User: The target is Plasmid stabilization protein, a bacterial protein, and the binder is a nanobody numbered straight along its chain. Every structure and every verdict on binding here is computed, and no experiment stands behind them.
Target sequence: MNNVRFLRPAELEMLDAVRYYEIQAPGLGVKFLDKIDSAVQGIANYPEACPVLRGNIRRRLIYRFPYGLLYRIDPTEIIVLATMHLHRHPDYWLDRA
Starting nanobody: QVQLVESGGGLVQPGGRLRLSCAASGFIFRLFAMQWYRQSPGTERELVAAIGPLNTGTDYGDSVKGRFTISRDNAKTTVYLEMNSLKPEDTATYYCSAKQLDRIYWGRGTQVTVSS

The two are predicted to dock like this:
Amino acid sequence: MNNVRFLRPAELEMLDAVRYYEIQAPGLGVKFLDKIDSAVQGIANYPEACPVLRGNIRRRLIYRFPYGLLYRIDPTEIIVLATMHLHRHPDYWLDRA
Amino acid sequence: QVQLVESGGGLVQPGGRLRLSCAASGFIFRLFAMQWYRQSPGTERELVAAIGPLNTGTDYGDSVKGRFTISRDNAKTTVYLEMNSLKPEDTATYYCSAKQLDRIYWGRGTQVTVSS
Repeated sequence: MNNVRFLRPAELEMLDAVRYYEIQAPGLGVKFLDKIDSAVQGIANYPEACPVLRGNIRRRLIYRFPYGLLYRIDPTEIIVLATMHLHRHPDYWLDRA
Repeated sequence: QVQLVESGGGLVQPGGRLRLSCAASGFIFRLFAMQWYRQSPGTERELVAAIGPLNTGTDYGDSVKGRFTISRDNAKTTVYLEMNSLKPEDTATYYCSAKQLDRIYWGRGTQVTVSS
């Protein structure tokens, strides 16, 4: 099992999304978080299964929500750089890499 | 209101084992990294073990690696510390901590005493 760590901006984006969905409907933020949890587990178990998006950065899509986790595989851990809404500019996260 | 309540401390002989629990409330538990710290009188508080948000990975202080195991039960909003092969040097107050970005919350601690 590989250690997965969120960069601060990625963690903030995840928190903002949970809050956004909970405002839309009670319990929807929890459903979003369940899918994030599943995605993180998938990355931890099979870090090389998701396609490379750019350079050494891979993307895991979040089932049923318009989000993806952008991550890279470092020697001792996996780093999630963004909890990205898929309609954002595709390069907005590049200074985090 | 955030609450972290530690339990499971006590007096145990060297080589013994204990299980600490930390019951959490007042926040979305899965979004927080959870940690155990310990402090002996006259020393600085030191990290014992950490477990990331959701079910992300674990980390341990060098002196407890291989002997202690951190785990979390997100359904029960509880974090655990399984302590095996206890030594007198493990005697300390053990504190549960919850961290999200720059926010950190502390429990009041539970005493562990390892004495022959």
In the first round, serine replaces Thr56 in CDR2, while aspartate replaces Arg103 and threonine replaces Ile104 in CDR3. How does that fare?

Expert: It is predicted to bind worse than the starting design. Thr56 rests against the target's Val4, whereas Arg103 and Ile104 have no lasting contact to lose. With the substitutions, the model no longer places any of the three dependably. Serine lacks threonine's methyl group, which may matter beside a valine, but the round can't separate the three changes.

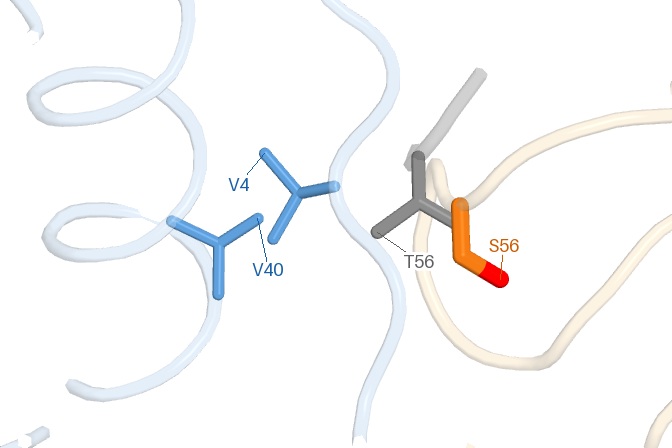
Serine in place of the binder's Thr56, with the target's Val4 and Val40. Each close-up shows one of several predicted models, with close polar atoms joined by dashes; some don't hold up in repeat predictions, and the text doesn't count them.

User: Next, two CDR2 substitutions: asparagine in place of Leu54 and tyrosine in place of Thr58.

Expert: This round underperforms the current lead, still the starting design, in silico. Leu54 lies against the target's Leu33 and Asp37, while Thr58 only grazes Asn3. Neither replacement settles into a reliable position. A likely reason is that polar asparagine is a poor partner for Leu33.

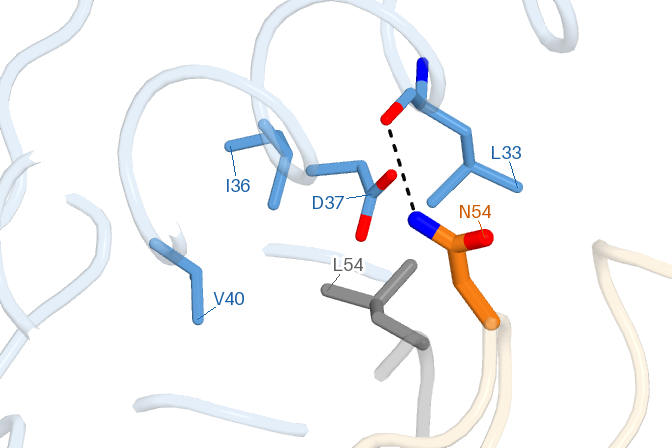
Asparagine in place of the binder's Leu54, near the target's Leu33, Ile36, Asp37 and Val40.

User: Now valine in place of Pro53 and histidine in place of Gly57, both in CDR2, with glutamate in place of Arg103 in CDR3.

Expert: Predicted affinity rises by a large margin, and this becomes the current lead. Pro53 had no steady contact; Val53 reaches the target's Phe6, Glu11 and Met14. Gly57 brushed Asn3 and Val4, while His57 pairs backbone to backbone with Val4 and also hydrogen-bonds to and leans on Arg5. Residue 103 touches nothing steadily before or after. The gain probably owes something to valine's greasy contacts and histidine's added polar ones, though the round doesn't apportion credit.

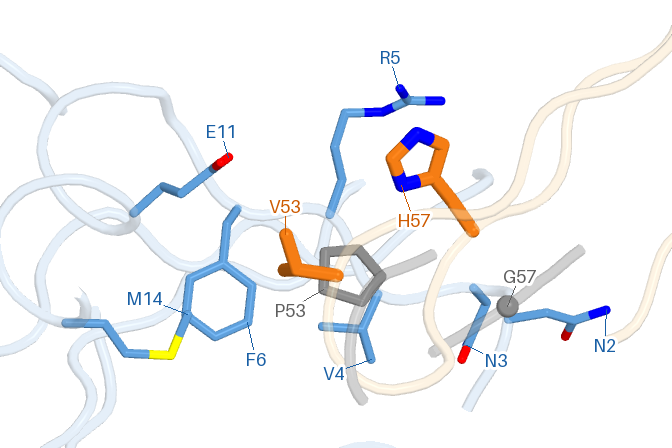
Valine in place of Pro53 and histidine in place of Gly57, near the target's Val4, Arg5, Phe6, Glu11 and Met14.

User: What about asparagine in place of Arg30 in CDR1, along with tyrosine in place of Asp102 in CDR3?

Expert: It comes out far behind the current lead in the prediction. Arg30 lies along the target's Leu33 and forms salt bridges with Asp34 and Asp37; Asp102 forms one with the target's Arg8. Both replacements are uncharged, so neither can keep those salt bridges, and the model finds no trustworthy placement for either. Lost charge pairing is the likely cause.

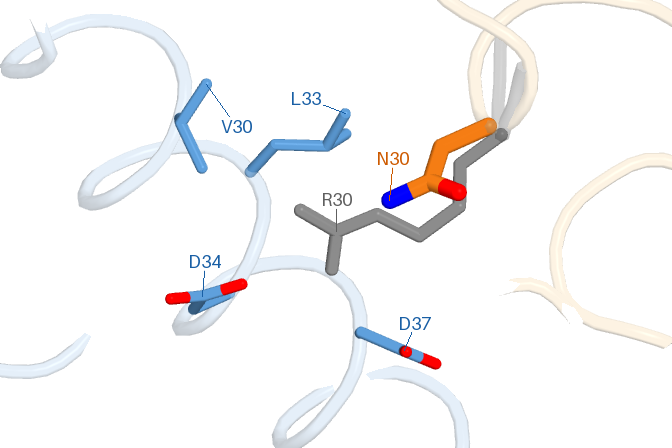
Asparagine in place of the binder's Arg30, laid onto the earlier pose beside the target's Val30, Leu33, Asp34 and Asp37.

User: Then one substitution in each loop: valine in place of Ile28 in CDR1, tyrosine in place of Leu54 in CDR2, and glycine in place of Leu101 in CDR3.

Expert: The trio is predicted to weaken binding severely. In the current lead, Leu54 nestles among the target's Phe6, Leu33, Asp37 and Val40, Leu101 covers Leu12 and Leu15, and Ile28 lightly meets Val18 and Leu33. None of the new residues is placed with confidence. Glycine has no side chain to cover those two leucines, which may be part of the problem.

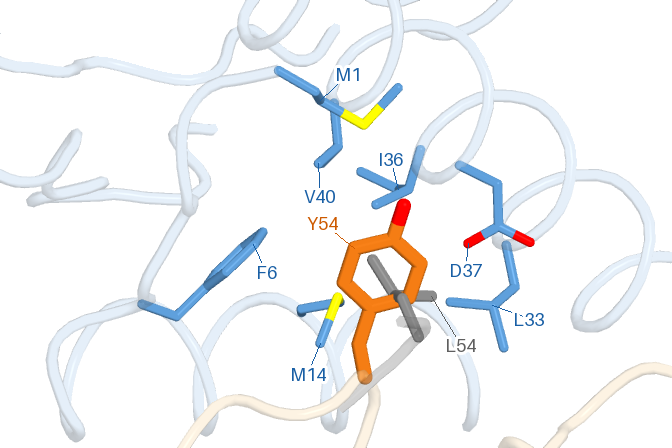
Tyrosine in place of the binder's Leu54, near the target's Phe6, Leu33, Asp37 and Val40.

User: Next, asparagine in place of Leu54 and threonine in place of its neighbor Asn55, both in CDR2.

Expert: This pair binds far worse than the current lead in the prediction. Leu54 has the same mostly greasy surroundings as before, and Asn55 merely skims the target's Met1 and Asn2. Both new residues lack a dependable position. Asparagine's polarity again looks ill suited to that pocket, although Asn55 changed too.

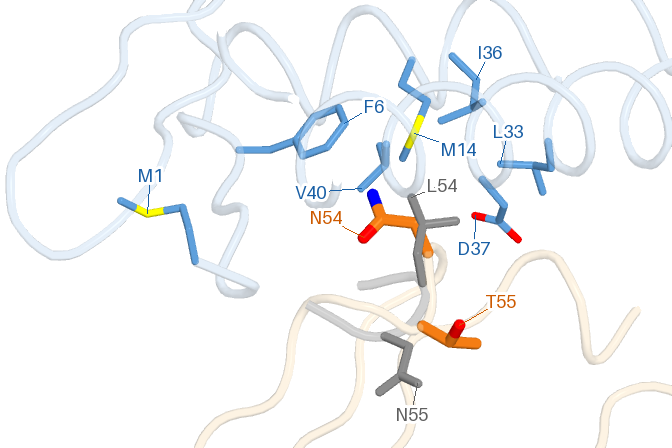
Asparagine in place of Leu54 and threonine in place of Asn55, near the target's Met1, Phe6, Leu33 and Asp37.

User: The next round puts aspartate in place of Asn55 and isoleucine in place of Thr56 in CDR2, with valine in place of Leu101 in CDR3.

Expert: Predicted affinity falls. Ile56 keeps the target's Val4 and adds Phe6, but Asp55 loses its faint touches, and Val101 gives up Leu12 and Leu15 for a glancing contact with Arg19. The binder also shifts: Leu31 trades Met14, Val18 and Leu33 for Glu22 and Val30. Valine's shorter side chain may cover the target's leucines less well.

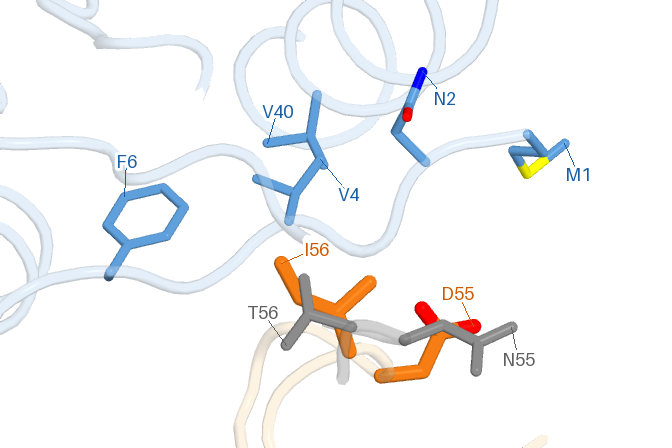
Isoleucine in place of Thr56 and aspartate in place of Asn55, near the target's Met1, Asn2, Val4 and Phe6.

User: What do glycine in place of Asn55 and leucine in place of Thr58, both in CDR2, do?

Expert: They underperform the current lead in silico by a wide margin. The old residues have only slight contact with the target's N-terminal end, at Met1 and Asn2, and the new ones have none that lasts. As the binder shifts, Leu31 loses Met14 and Leu33, and Val53 loses Phe6. Those losses may contribute, but such small direct contacts don't fully explain so large a drop.

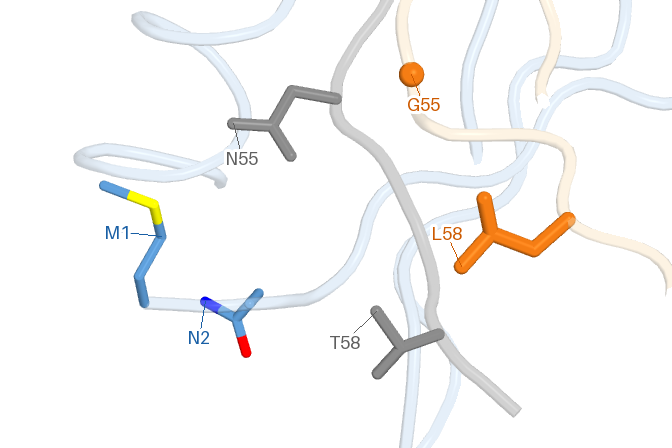
Glycine in place of Asn55 and leucine in place of Thr58, near the target's Met1 and Asn2.

User: And phenylalanine in place of Thr56 with isoleucine in place of Thr58, again in CDR2?

Expert: The round is predicted to bind far worse. Phe56 touches both Val4 and Val40 of the target, more than Thr56 managed, while Ile58 loses a light contact with Asn2. Elsewhere Val53 comes away from Phe6, and Leu31 from Met14 and Leu33. One reading is that the bulkier residues disturb the fit around them.

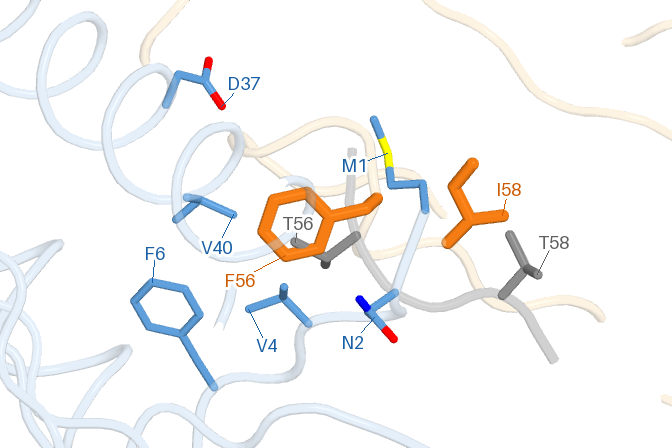
Phenylalanine in place of Thr56 and isoleucine in place of Thr58, near the target's Asn2, Val4 and Val40.

User: Next comes asparagine in place of Asp59, at the edge of CDR2, plus arginine in place of Gln100 and tyrosine in place of Leu101 in CDR3.

Expert: This comes out behind the current lead. Gln100 and Leu101 both cover the target's Leu15, and Leu101 also meets Leu12. Arg100 barely reaches Glu22, Tyr101 moves to Arg19, and Asn59 drops a faint contact with Arg5. The pose shifts as well. Losing cover over the two leucines is a plausible cause.

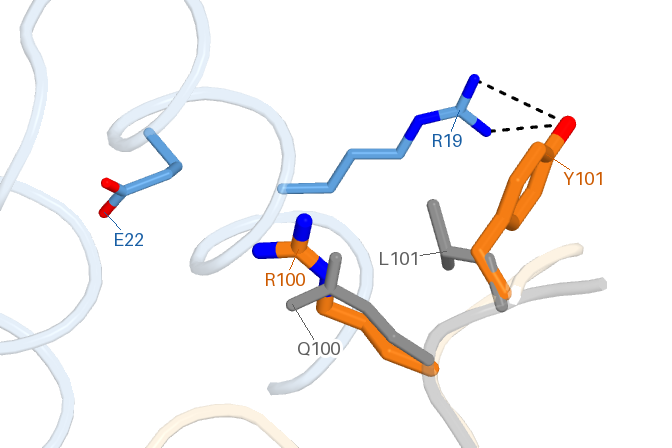
Arginine in place of Gln100 and tyrosine in place of Leu101, with the old binder laid onto the new pose near the target's Arg19 and Glu22.

User: Now aspartate in place of Leu54, serine in place of Asp59, and isoleucine in place of Asp102 in CDR3.

Expert: Binding is predicted to weaken greatly. Leu54 gives way to a negative charge among greasy residues and close to the target's own Asp37, while Ile102 cannot keep the salt bridge Asp102 makes with Arg8. Asp59 had only a slight contact with Arg5. No replacement is placed reliably, and unfavorable charge is the likeliest explanation.

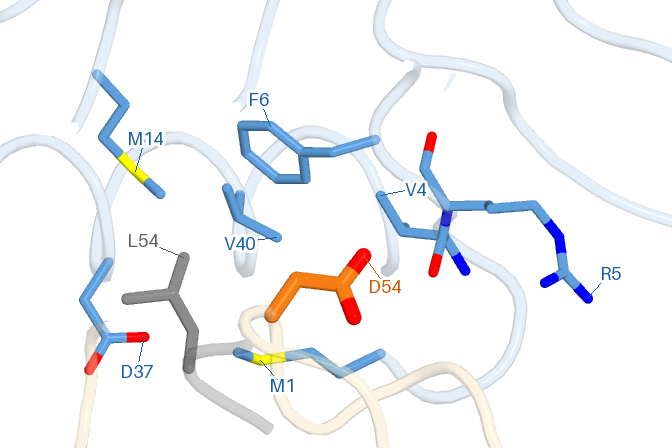
Aspartate in place of the binder's Leu54, laid onto the earlier pose near the target's Arg5, Phe6, Met14 and Asp37.

User: Then isoleucine in place of Leu31 in CDR1 and leucine in place of Gln100 in CDR3.

Expert: The pair outperforms the current lead in silico and replaces it. Ile31 meets the target's Val18 and Val30, where Leu31 met Met14, Val18 and Leu33. Leu100 stays against Leu15, as Gln100 did. The pose shifts, bringing Ile28 to Glu22, Arg30 to Val30 and Val53 to Leu33, at the cost of Val53's contacts with Phe6 and Glu11. Leucine is a more natural partner than glutamine for Leu15, which may help.

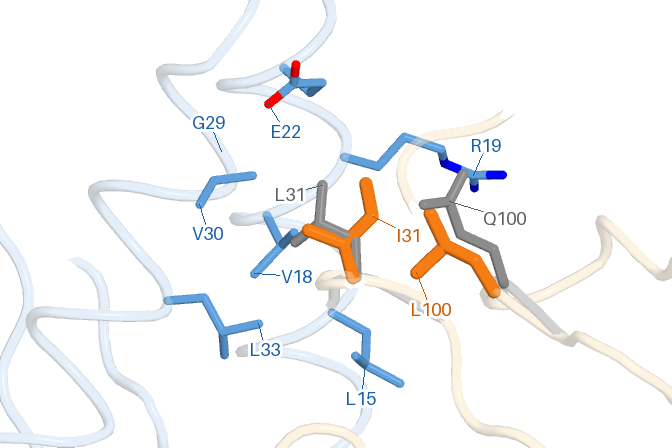
Isoleucine in place of Leu31 and leucine in place of Gln100, with the old binder laid onto the new pose near the target's Leu15, Val18 and Val30.

User: On that lead, what about leucine in place of Thr56 and threonine in place of Leu100?

Expert: Predicted affinity falls steeply. Thr56 lightly touches the target's Val4 and Val40; Leu56 keeps only Val40. Thr100 loses Leu15 altogether, and nearby Ile31 loses Val30 while Leu101 loses Arg19. Threonine is smaller and more polar than leucine, so it probably serves Leu15 poorly.

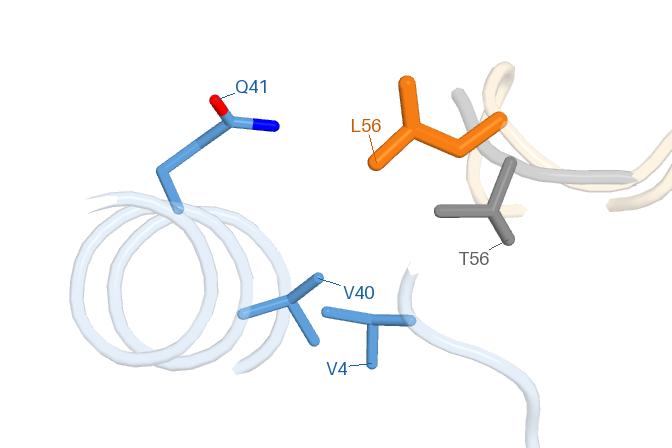
Leucine in place of the binder's Thr56, near the target's Val4, Val40 and Gln41.

User: Next, glycine in place of Ile28 in CDR1, with arginine in place of Leu101 and glutamate in place of Asp102 in CDR3.

Expert: This round is predicted to bind far worse. Gly28 loses the target's Glu22. Arg101 keeps Leu15 and gains a salt bridge with Asp16, but leaves Arg19, perhaps because like charges repel. Glu102 retains the salt bridge that Asp102 now makes with Arg19. A new charge pair evidently doesn't rescue the combination, and the contacts only partly account for the size of the loss.

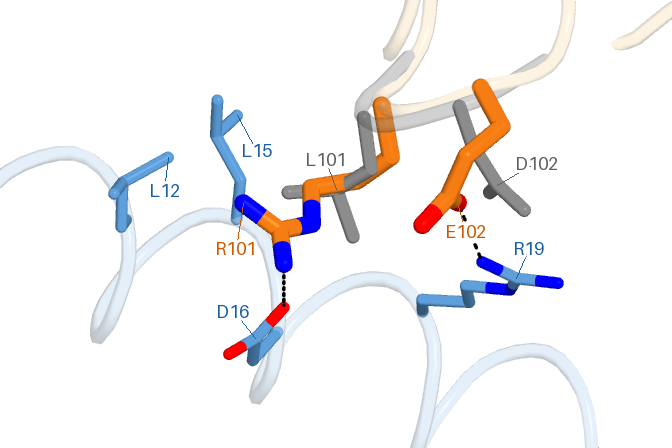
Arginine in place of Leu101 and glutamate in place of Asp102, near the target's Leu12, Leu15, Asp16 and Arg19.

User: Now valine in place of Arg30, lysine in place of Leu54 and histidine in place of Thr56.

Expert: It lands far behind the current lead in the prediction. Arg30 bridges to the target's Asp34 and Asp37 while lying along Val30 and Leu33; valine cannot supply the charge. Leu54 sits among Phe6, Met14, Leu33, Ile36 and Asp37, where lysine brings a charge into mostly greasy company. Neither these nor His56 gets a dependable placement.

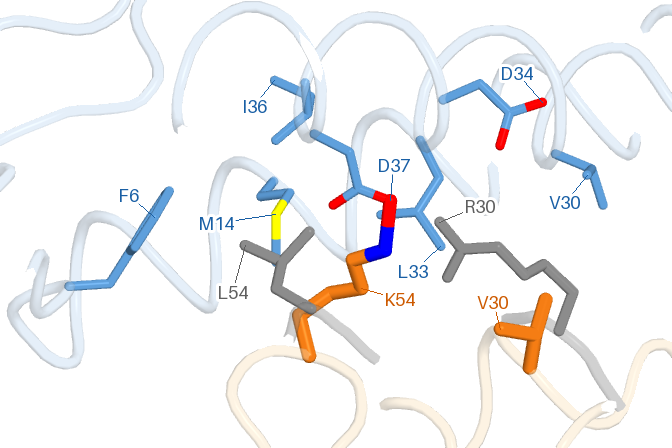
Lysine in place of Leu54 and valine in place of Arg30, near the target's Phe6, Leu33, Asp34 and Asp37.

User: What of leucine in place of Ile31, phenylalanine in place of Val53, and glutamine in place of Leu100?

Expert: The model expects much weaker binding. Ile31 touches the target's Val18 and Val30, Val53 touches Leu33, and Leu100 touches Leu15; none of the replacements is confidently positioned. Two of these changes restore earlier residues, so phenylalanine's extra bulk at 53 is a suspect, but not a proven one.

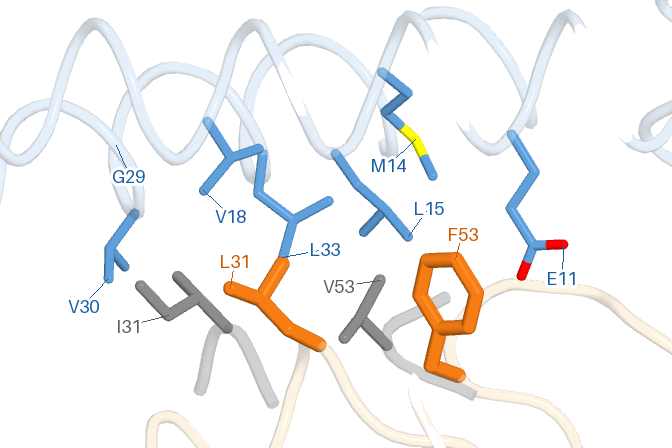
Leucine in place of Ile31 and phenylalanine in place of Val53, near the target's Val18, Val30 and Leu33.

User: Next, threonine in place of Ile31 and leucine in place of Asp102.

Expert: The variant underperforms the current lead. Thr31 holds on to the target's Val18 but loses Val30, and Leu102 gives up the salt bridge with Arg19 without gaining a steady contact. The missing charge pair and the more polar residue at 31 could each contribute.

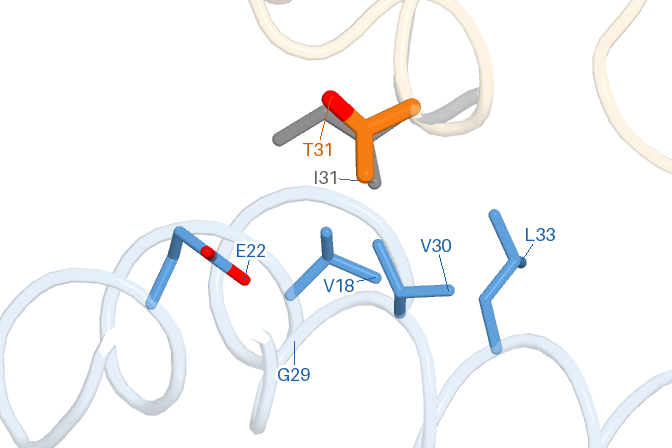
Threonine in place of the binder's Ile31, near the target's Val18, Glu22, Val30 and Leu33.

User: And tyrosine in place of Leu54 with phenylalanine in place of Leu100?

Expert: This is predicted to weaken binding strongly, even though much looks preserved. Tyr54 keeps most of its greasy neighbors, adds Val40 and hydrogen-bonds to the target's Asp37; Phe100 keeps Leu15 and adds Arg19. Meanwhile Ile28 leaves Glu22, Arg30 leaves Val30 and Val53 leaves Leu33. The larger aromatic rings may upset the surrounding fit, but the contacts don't settle it.

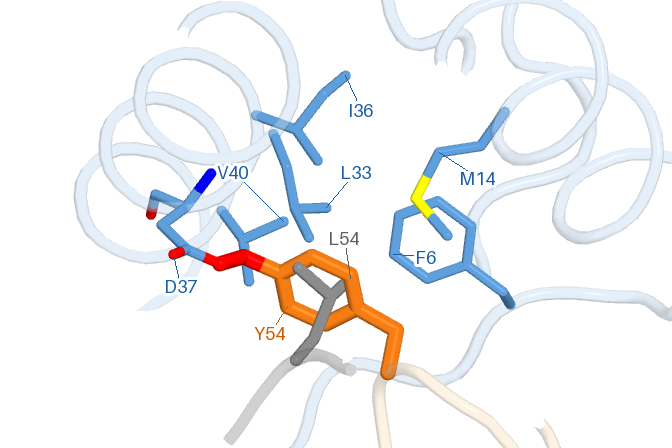
Tyrosine in place of the binder's Leu54, near the target's Phe6, Leu33, Ile36, Asp37 and Val40.

User: Which design finishes as the overall best?

Expert: The one carrying Ile31, Val53, His57, Leu100 and Glu103. It is predicted to bind far better than the starting nanobody.
Final nanobody: QVQLVESGGGLVQPGGRLRLSCAASGFIFRIFAMQWYRQSPGTERELVAAIGVLNTHTDYGDSVKGRFTISRDNAKTTVYLEMNSLKPEDTATYYCSAKLLDEIYWGRGTQVTVSS

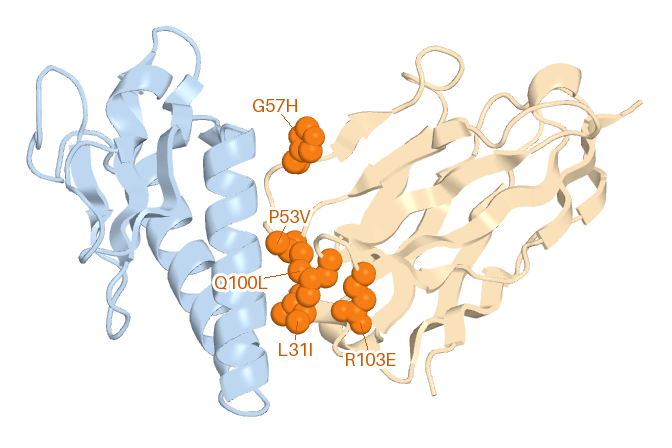
The whole final complex, target pale blue and binder pale orange, with side chains that differ from the start as orange spheres.

User: So what does this target want from a binder?

Expert: The predictions favor a greasy core flanked by charge. At 54, leucine suits the pocket around the target's Phe6, Leu33 and Ile36; asparagine, aspartate, lysine and tyrosine all sit in losing rounds. Leucines at 100 and 101 cover Leu15, and polar, charged, smaller or aromatic replacements there fare worse in combination. Isoleucine at 31 and valine at 53 belong to the best design, and each deserves a compact, greasy side chain.

Around that core, keep arginine at 30 for Asp34 and Asp37, and aspartate at 102 for Arg19. Uncharged replacements at either lose, and glutamate at 102 keeps the salt bridge yet still appears in a losing round. Histidine at 57 arrives with a large gain. Threonine at 56 is worth leaving alone, since smaller, greasier and bulkier substitutes all appear in losing rounds.

Avoid polar or charged residues in the greasy pocket, and don't assume an extra contact means a better binder. Every round combines substitutions, so these are leanings for each position, not isolated effects.